# Reading a nanobody's interface with a streptococcal XRE protein

The target is a putative XRE family transcriptional regulator from Streptococcus, possibly just one domain of it. The site in question spans several helices and their adjoining loops.

Target sequence: MALDQFVAERIQTLRKDFHLTQEQLAEAAGLDVSSIAKIERGERSNIKVNTLEKIVDAFGLSMSTFFQQHVHDKDENASNDLSFEKFQKTLLRLSPEKRKEYLKLFEAIVNVESMQY

Starting nanobody: DVQLVESGGGLVQPGGSLRLSCAASGFTFSSYNMGWFRQAPGKEREFIGGIGRSYGITYYAVSVKGRFTISRDNSKNTLYLQMNSLRPEDTAVYYCAAAPDGFFLREESYDYWGQGTLVTVSS

In silico complex, binder last:
Amino acid sequence: MALDQFVAERIQTLRKDFHLTQEQLAEAAGLDVSSIAKIERGERSNIKVNTLEKIVDAFGLSMSTFFQQHVHDKDENASNDLSFEKFQKTLLRLSPEKRKEYLKLFEAIVNVESMQY
Amino acid sequence: DVQLVESGGGLVQPGGSLRLSCAASGFTFSSYNMGWFRQAPGKEREFIGGIGRSYGITYYAVSVKGRFTISRDNSKNTLYLQMNSLRPEDTAVYYCAAAPDGFFLREESYDYWGQGTLVTVSS
Repeated sequence: MALDQFVAERIQTLRKDFHLTQEQLAEAAGLDVSSIAKIERGERSNIKVNTLEKIVDAFGLSMSTFFQQHVHDKDENASNDLSFEKFQKTLLRLSPEKRKEYLKLFEAIVNVESMQY
Repeated sequence: DVQLVESGGGLVQPGGSLRLSCAASGFTFSSYNMGWFRQAPGKEREFIGGIGRSYGITYYAVSVKGRFTISRDNSKNTLYLQMNSLRPEDTAVYYCAAAPDGFFLREESYDYWGQGTLVTVSS
């Protein structure tokens, strides 16, 4: 999914969750009424960063929060990647020295299958 | 140094109206999202509505939509909850809360909380 399509879908979802019309959101964001409609329909080829910032701020979100949830929700392999995420968290609890040592061991194990005898 | 103080609670008859206020101090009020929560006896605290730091954007739980109105006056550092068509089920302690960043529905987004004001709806 292209980034502009991703952003457009997130804006529409939030707007509907807040029970706002496109006109109400445009007013809160200081934008023309048609701007929200065009963004949500995908008729705007590139959304300017300042335009996105105004919309995200109108929802009371930071830019990082706006993108972080959609990344997780859109990952169709999220259930398959939960073991990696849990494993990463486990490694981060280790001291930096232990983590480095374990990473070296894991790299050696993975590379054994590529070795020739 | 941050304080949120709710006022305006009391006893009201079913079908009546009540207006709650939440006075804020110790932070830049206009930079915070604000929310209203309530907790009935023996129940978990529930989100009832919020208002963004930008003017005009509000959100309401289904249980209060159409009956409650949230507003804010940044010049007075005050959050308001207008409650109309009150029901006995609205009896609860009402809390205001403030969040610098985060989605209105999530308690974890709110850093600061008031002590609450009791609303009793009874004949």

Numbering is sequential along each chain and follows no antibody scheme. Every structure and outcome here is computed, and none is confirmed by experiment. Each round makes replacements in the template, the best binder so far.

## Round 1: Y59R+F104P

Q: The starting binder has no reliable pose, so the contacts of its Tyr59 (CDR2) and Phe104 (CDR3) are unknown. Will the target be bound less tightly after Y59R+F104P?

A: No, the prediction is tighter binding, and this becomes the template. A pose emerges with Arg59 against target Phe18, while Pro104 makes no lasting contact. Either replacement could be responsible.

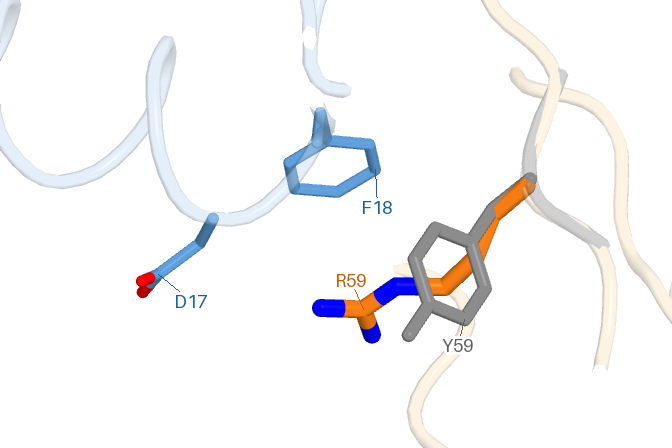
Y59R near target Asp17 and Phe18, with the old binder laid onto the new pose (old side chain gray, new orange, target residues blue). Only one of the repeated predictions is pictured each time, with dashes for its possible hydrogen bonds; a bond that most other predictions lack is treated as absent in the text.

## Round 2: I57N+D101F

Q: Binder Ile57 (CDR2) rests on target Phe18, Leu20, Ala28, Ala58 and Phe59. Binder Asp101 (CDR3) hydrogen-bonds to target Ser62 and Thr65. How would I57N+D101F change engagement?

A: It greatly weakens predicted engagement, and the template stays. No credible pose remains. Putting an amide on a greasy patch and a hydrophobic ring among hydrogen-bond donors plausibly mismatches both places.

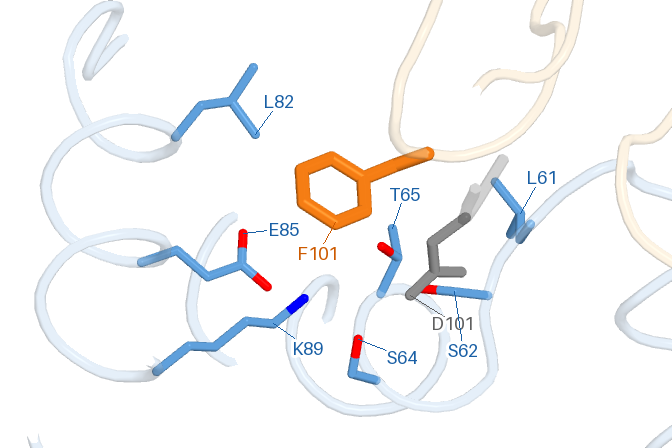
D101F beside target Leu61, Ser62 and Thr65.

## Round 3: G52T+Y55S+R59N

Q: In the binder's CDR2, Gly52 has no steady partner, Tyr55 grazes target Ala28, and Arg59 lies against target Phe18. How does G52T+Y55S+R59N compare with the template?

A: It is predicted to outperform the template, and takes its place. The pose shifts: Thr52 meets target Phe59 and Gly60, while Ser55 and Asn59 hydrogen-bond to the target backbone at Ala58 and Asp17, respectively. Binder Ser54 loses its bond to target Asp57. Together, these short polar side chains seem to suit the exposed backbone.

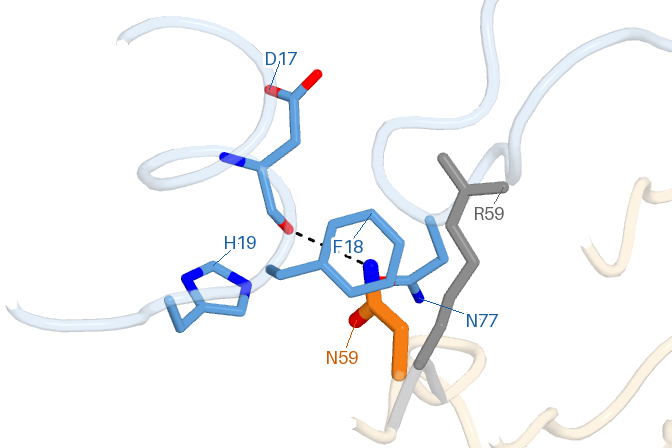
R59N near target Asp17, Phe18 and His19, with the old binder laid onto the new pose.

## Round 4: I57F+P104L

Q: Binder Ile57 now touches target Phe18, Leu20, Ala28 and Ala58, and binder Pro104 still lacks a partner. Does the I57F+P104L version have improved binding?

A: Yes, predicted binding improves, and both replacements carry forward. In a shifted pose, Phe57 also reaches target Leu25 and Phe59, and Leu104 settles on target Phe18. Binder Ser54 regains target Asp57, and binder Phe103 moves from target Phe18 to Leu14. Fuller coverage of the hydrophobic patch probably explains the pair's gain.

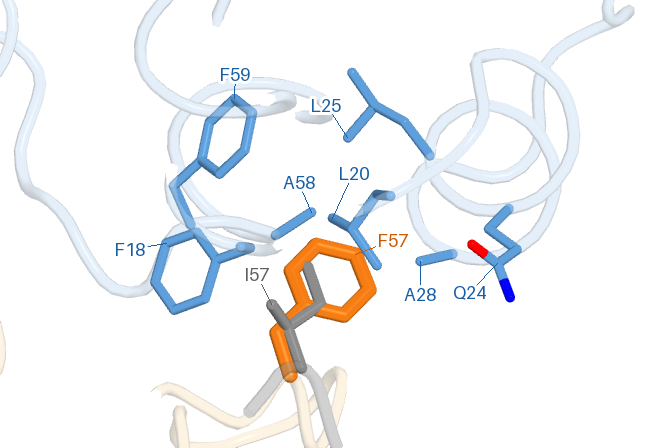
I57F among target Phe18, Leu20, Leu25, Ala28, Ala58 and Phe59.

## Round 5: N33Y+N59R

Q: Binder Asn33 (CDR1) hydrogen-bonds to the backbone of target Gly60, and binder Asn59 leans on target Phe18. Will the target be bound less tightly after N33Y+N59R?

A: Yes, far less tightly in the prediction, so the template stands. No dependable pose is found. Since Arg59 is compatible with a pose in round 1, suspicion falls on Tyr33, which may be too bulky so near the target backbone.

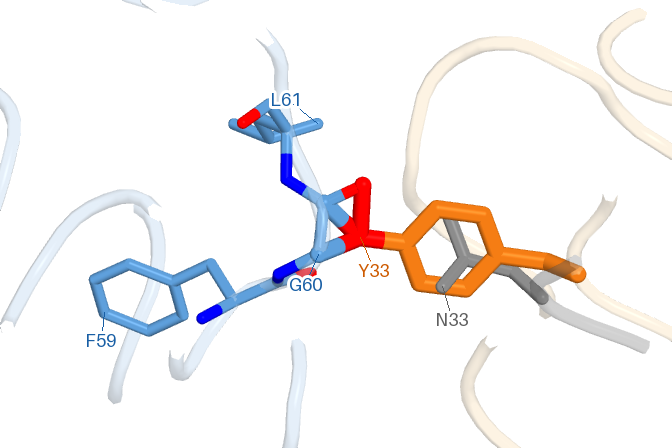
N33Y beside target Phe59, Gly60 and Leu61.

## Round 6: R53K+T58V+Y110F

Q: Binder Arg53 (CDR2) forms a salt bridge with target Asp57 and hydrogen-bonds to the target backbone at Gly60 and Leu61. Binder Thr58 (CDR2) just brushes target Phe18, as Tyr110 (CDR3) does target Lys89 and Arg93. How would R53K+T58V+Y110F change engagement?

A: Modelled engagement weakens sharply, and nothing is kept. Lys53 retains only its contact with target Gly60, Val58 stays marginal, and Phe110 loses touch. Lysine preserves the charge but probably cannot span several partners as arginine's guanidinium does.

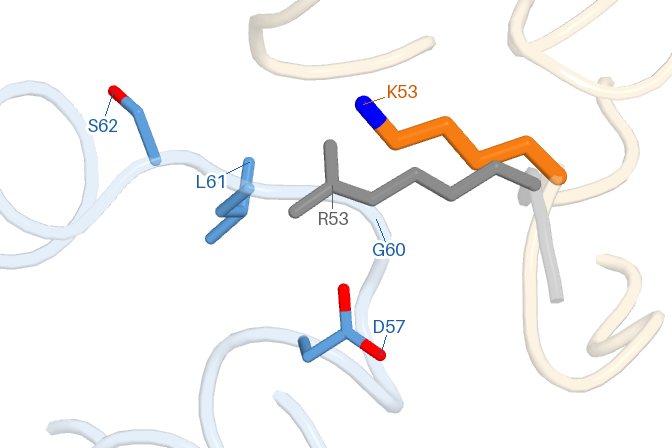
R53K with target Asp57, Gly60 and Leu61.

## Round 7: G102W+F103I

Q: In CDR3, Gly102 skims target Gly60, Leu61 and Thr65, while Phe103 nestles against target Leu14, Leu61, Thr65 and Val71. How does G102W+F103I measure up?

A: It is predicted to underperform the template and is set aside. Trp102 reaches target Phe18 and bonds to the backbone of target Phe59. Ile103 picks up target Leu82 but gives up Leu14 and Leu61. The lost aromatic packing may outweigh the additions.

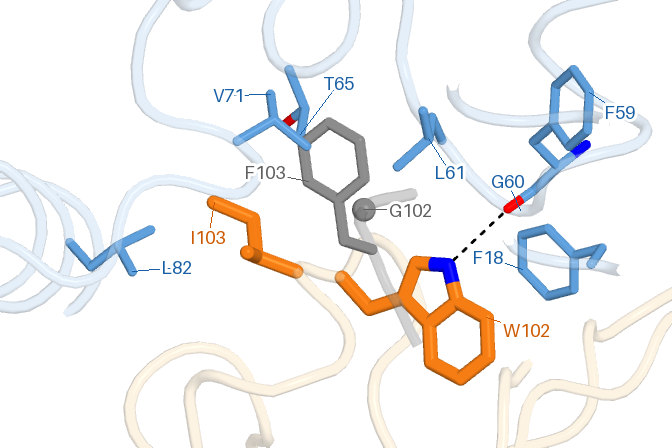
G102W+F103I among target Phe18, Phe59, Leu61, Thr65 and Val71.

## Round 8: S55M+F57I

Q: Binder Ser55 bonds to the backbone of target Ala58, and binder Phe57 covers the hydrophobic patch. Does S55M+F57I improve binding?

A: No, predicted binding declines steeply, and the template remains. Met55 finds no stable contact, Ile57 falls short of target Leu25, and framework Lys65 loses its bond to target His19. Losing polar bonds and some packing together is the likely cost.

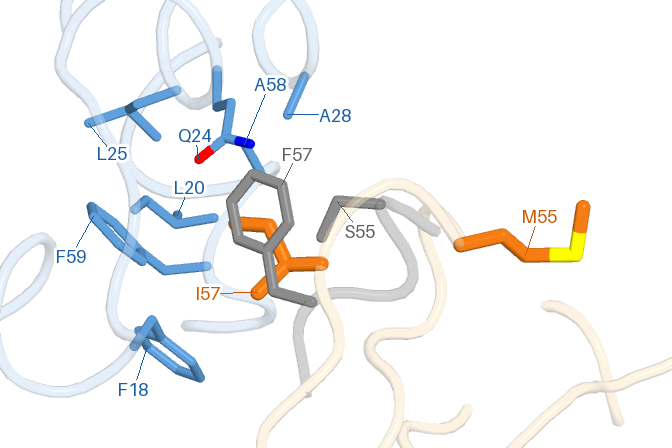
S55M+F57I with target Phe18, Leu25, Ala28 and Ala58.

## Round 9: R53K+S55A+P100R

Q: Binder Arg53 pairs with target Asp57, Ser55 bonds to target Ala58, and Pro100 (CDR3) grazes target Gly60. Will the target be bound less tightly after R53K+S55A+P100R?

A: Yes, looser binding is predicted, so we keep the template. Lys53 again lacks the salt bridge and backbone bonds. Ala55 touches target Ala58 but has no hydroxyl to bond with, and Arg100 remains peripheral. The missing CDR2 bonds probably account for the decline.

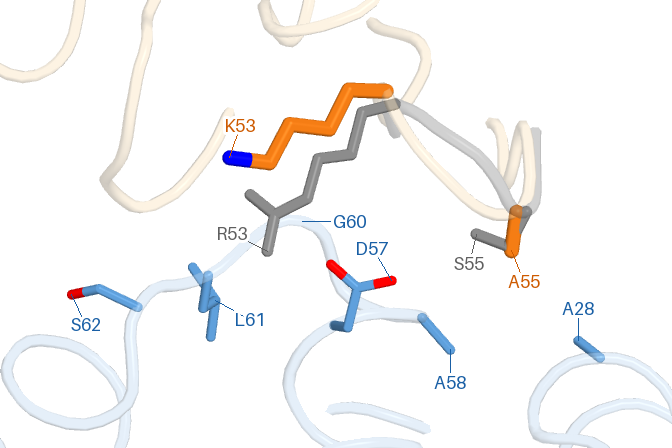
R53K+S55A near target Asp57, Ala58, Gly60 and Leu61.

## Round 10: F57Y+P100R+D111E

Q: Binder Phe57 sits on the hydrophobic patch, and Pro100 hardly reaches target Gly60. Asp111 (CDR3) forms a salt bridge with target Lys89 and bonds through its backbone to target Arg93. What would F57Y+P100R+D111E do to engagement?

A: It weakens computed engagement severely and is dropped. Tyr57 bonds to the backbone of target Gln24 but leaves target Leu25, Ala58 and Phe59. Arg100 adds little, and Glu111 loses both partners. The hydroxyl may pull the ring out of place, and glutamate's extra length may misplace the charge.

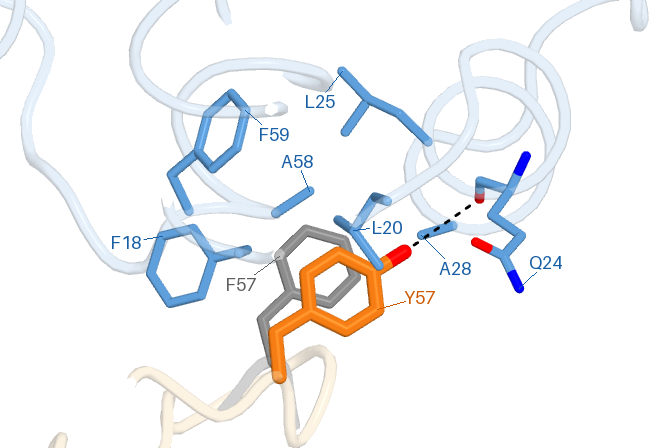
F57Y among target Phe18, Gln24, Leu25 and Phe59.

## Round 11: F57N+D101P

Q: Binder Phe57 contacts the patch around target Leu25, while Asp101 bonds to target Ser62 and Thr65. How does F57N+D101P fare against the template?

A: It is expected to underperform by a wide margin and is not adopted. With no trustworthy pose, we can only infer why: asparagine offers little hydrophobic surface, and proline lacks aspartate's carboxylate and constrains the loop.

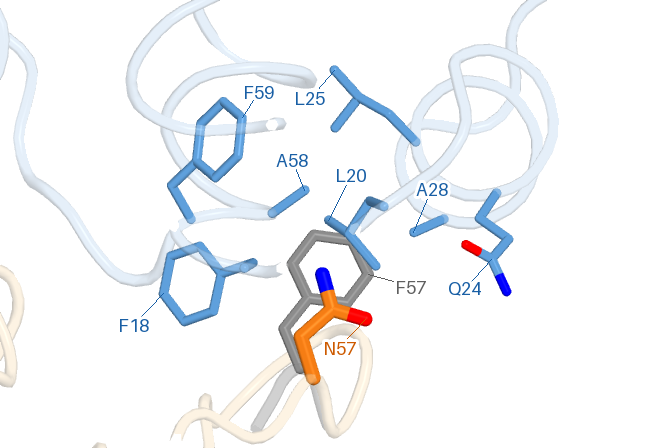
F57N near target Phe18, Leu25 and Phe59, with the variant laid onto the template's pose.

## Round 12: F57T+N59Y

Q: Binder Phe57 and Asn59 both touch target Phe18, with the ring extending across the patch. Does the F57T+N59Y version bind better?

A: No, modelled binding is far weaker, and the template holds. The pose shifts, leaving Thr57 only target Ala28. Tyr59 reaches target Phe18, Leu20 and the Ala58 backbone, but binder Arg53 loses its salt bridge and Ser55 its hydrogen bond. The new ring apparently cannot stand in for the old one.

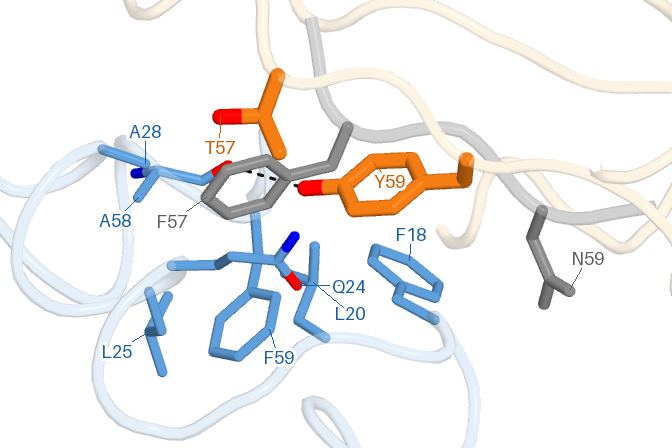
F57T+N59Y with target Phe18, Leu20, Ala28 and Ala58.

## Round 13: R53T+D101Y

Q: Binder Arg53 engages target Asp57, Gly60 and Leu61, and binder Asp101 engages target Ser62 and Thr65. Will R53T+D101Y loosen the hold on the target?

A: Yes, the predicted hold is much looser, and neither replacement stays. No clear pose forms. Threonine is probably too short for arginine's partners, and tyrosine too large for aspartate's place.

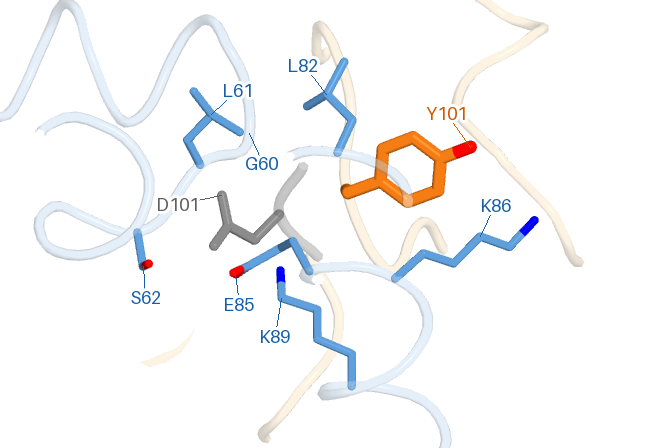
D101Y near target Gly60, Leu61 and Ser62.

## Round 14: R53L+S55Y+Y110H

Q: Binder Arg53 and Ser55 bond to the neighbouring target residues Asp57 and Ala58, while Tyr110 skims target Lys89 and Arg93. How would R53L+S55Y+Y110H alter engagement?

A: Predicted engagement falls drastically, leaving the template in place. The pose is uncertain. Tyr55 allows a pose in round 1 and position 110 is peripheral, so Leu53, with no polar group to offer, is the leading suspect.

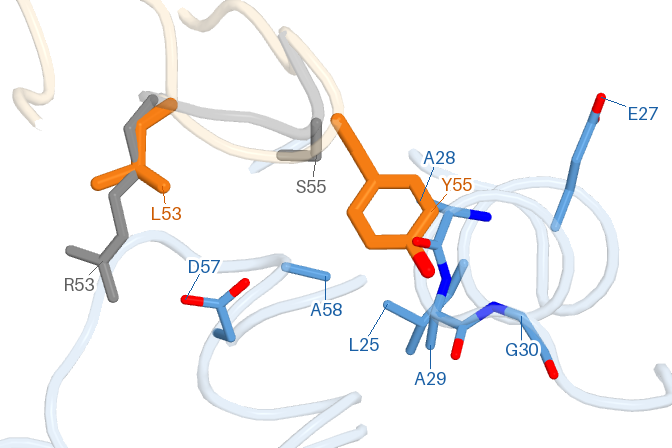
R53L+S55Y near target Ala28, Asp57 and Ala58, with the variant laid onto the template's pose.

## Round 15: G102A+R106L

Q: Binder Gly102 lightly touches target Gly60, Leu61 and Thr65. Arg106 (CDR3) forms a salt bridge with target Glu85, bonds to the target's His70 backbone and rests on its Leu82. How does G102A+R106L compare?

A: It is predicted to fall far below the template and is discarded. Leu106 keeps only target Leu82, Ala102 gains nothing, and binder Glu108 loses target Leu82 and Lys89. Removing arginine's polar links may unsettle CDR3, as might stiffening the glycine position.

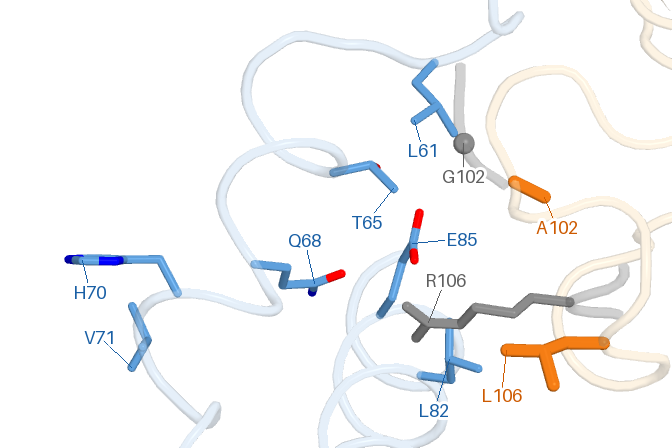
G102A+R106L with target Leu61, His70, Leu82 and Glu85.

## Round 16: R53N+F57W

Q: Binder Arg53 pairs with target Asp57, and binder Phe57 spans the patch around target Phe18 and Leu25. Is binding improved by R53N+F57W?

A: No, computed binding declines greatly, and the template is unchanged. There is no reliable pose to inspect. Asparagine lacks arginine's reach and charge, and tryptophan may be too large, but their effects cannot be separated.

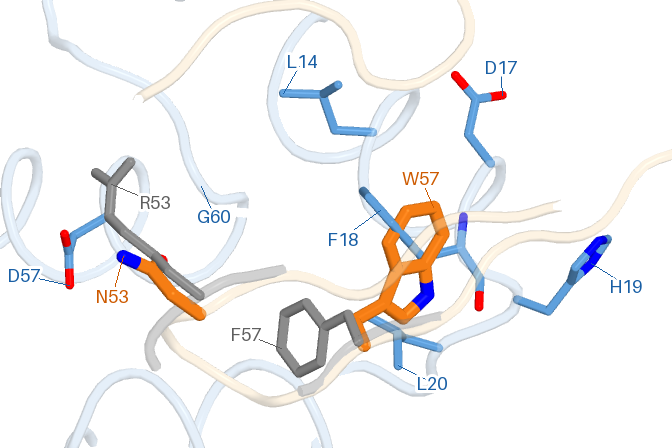
R53N+F57W near target Phe18, Leu20, Asp57 and Gly60, with the variant laid onto the template's pose.

## What this target wants

The best design comes from round 4 and is predicted to bind far better than the start. Its net replacements are G52T+Y55S+I57F+Y59N+F104L.

Final nanobody: DVQLVESGGGLVQPGGSLRLSCAASGFTFSSYNMGWFRQAPGKEREFIGGITRSSGFTNYAVSVKGRFTISRDNSKNTLYLQMNSLRPEDTAVYYCAAAPDGFLLREESYDYWGQGTLVTVSS

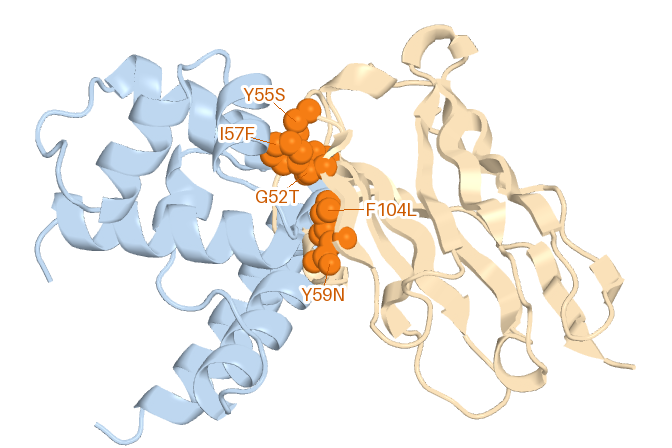
The whole final complex, with the target pale blue, the binder pale orange and the side chains that differ from the start as orange spheres.

Every round combines replacements, so preferences at single positions are inferences. On the hydrophobic surface around target Phe18, the predictions favor phenylalanine at binder position 57 and leucine at 104, with binder Phe103 covering target Leu14 and Leu61. Nearby, they favor compact polar binder residues: Asn33 and Ser55 bonding to the target backbone, and Thr52 and Asn59 lying against target Phe18.

They also favor keeping the binder's charged anchors: Arg53 for target Asp57, Asp101 for target Ser62 and Thr65, Arg106 for target Glu85, and Asp111 for target Lys89. They argue against small or polar residues at binder position 57 and added bulk at 33, 55 or 101. Even R53K, F57Y and D111E, conservative on paper, shed modelled contacts and appear only in designs predicted to bind more weakly.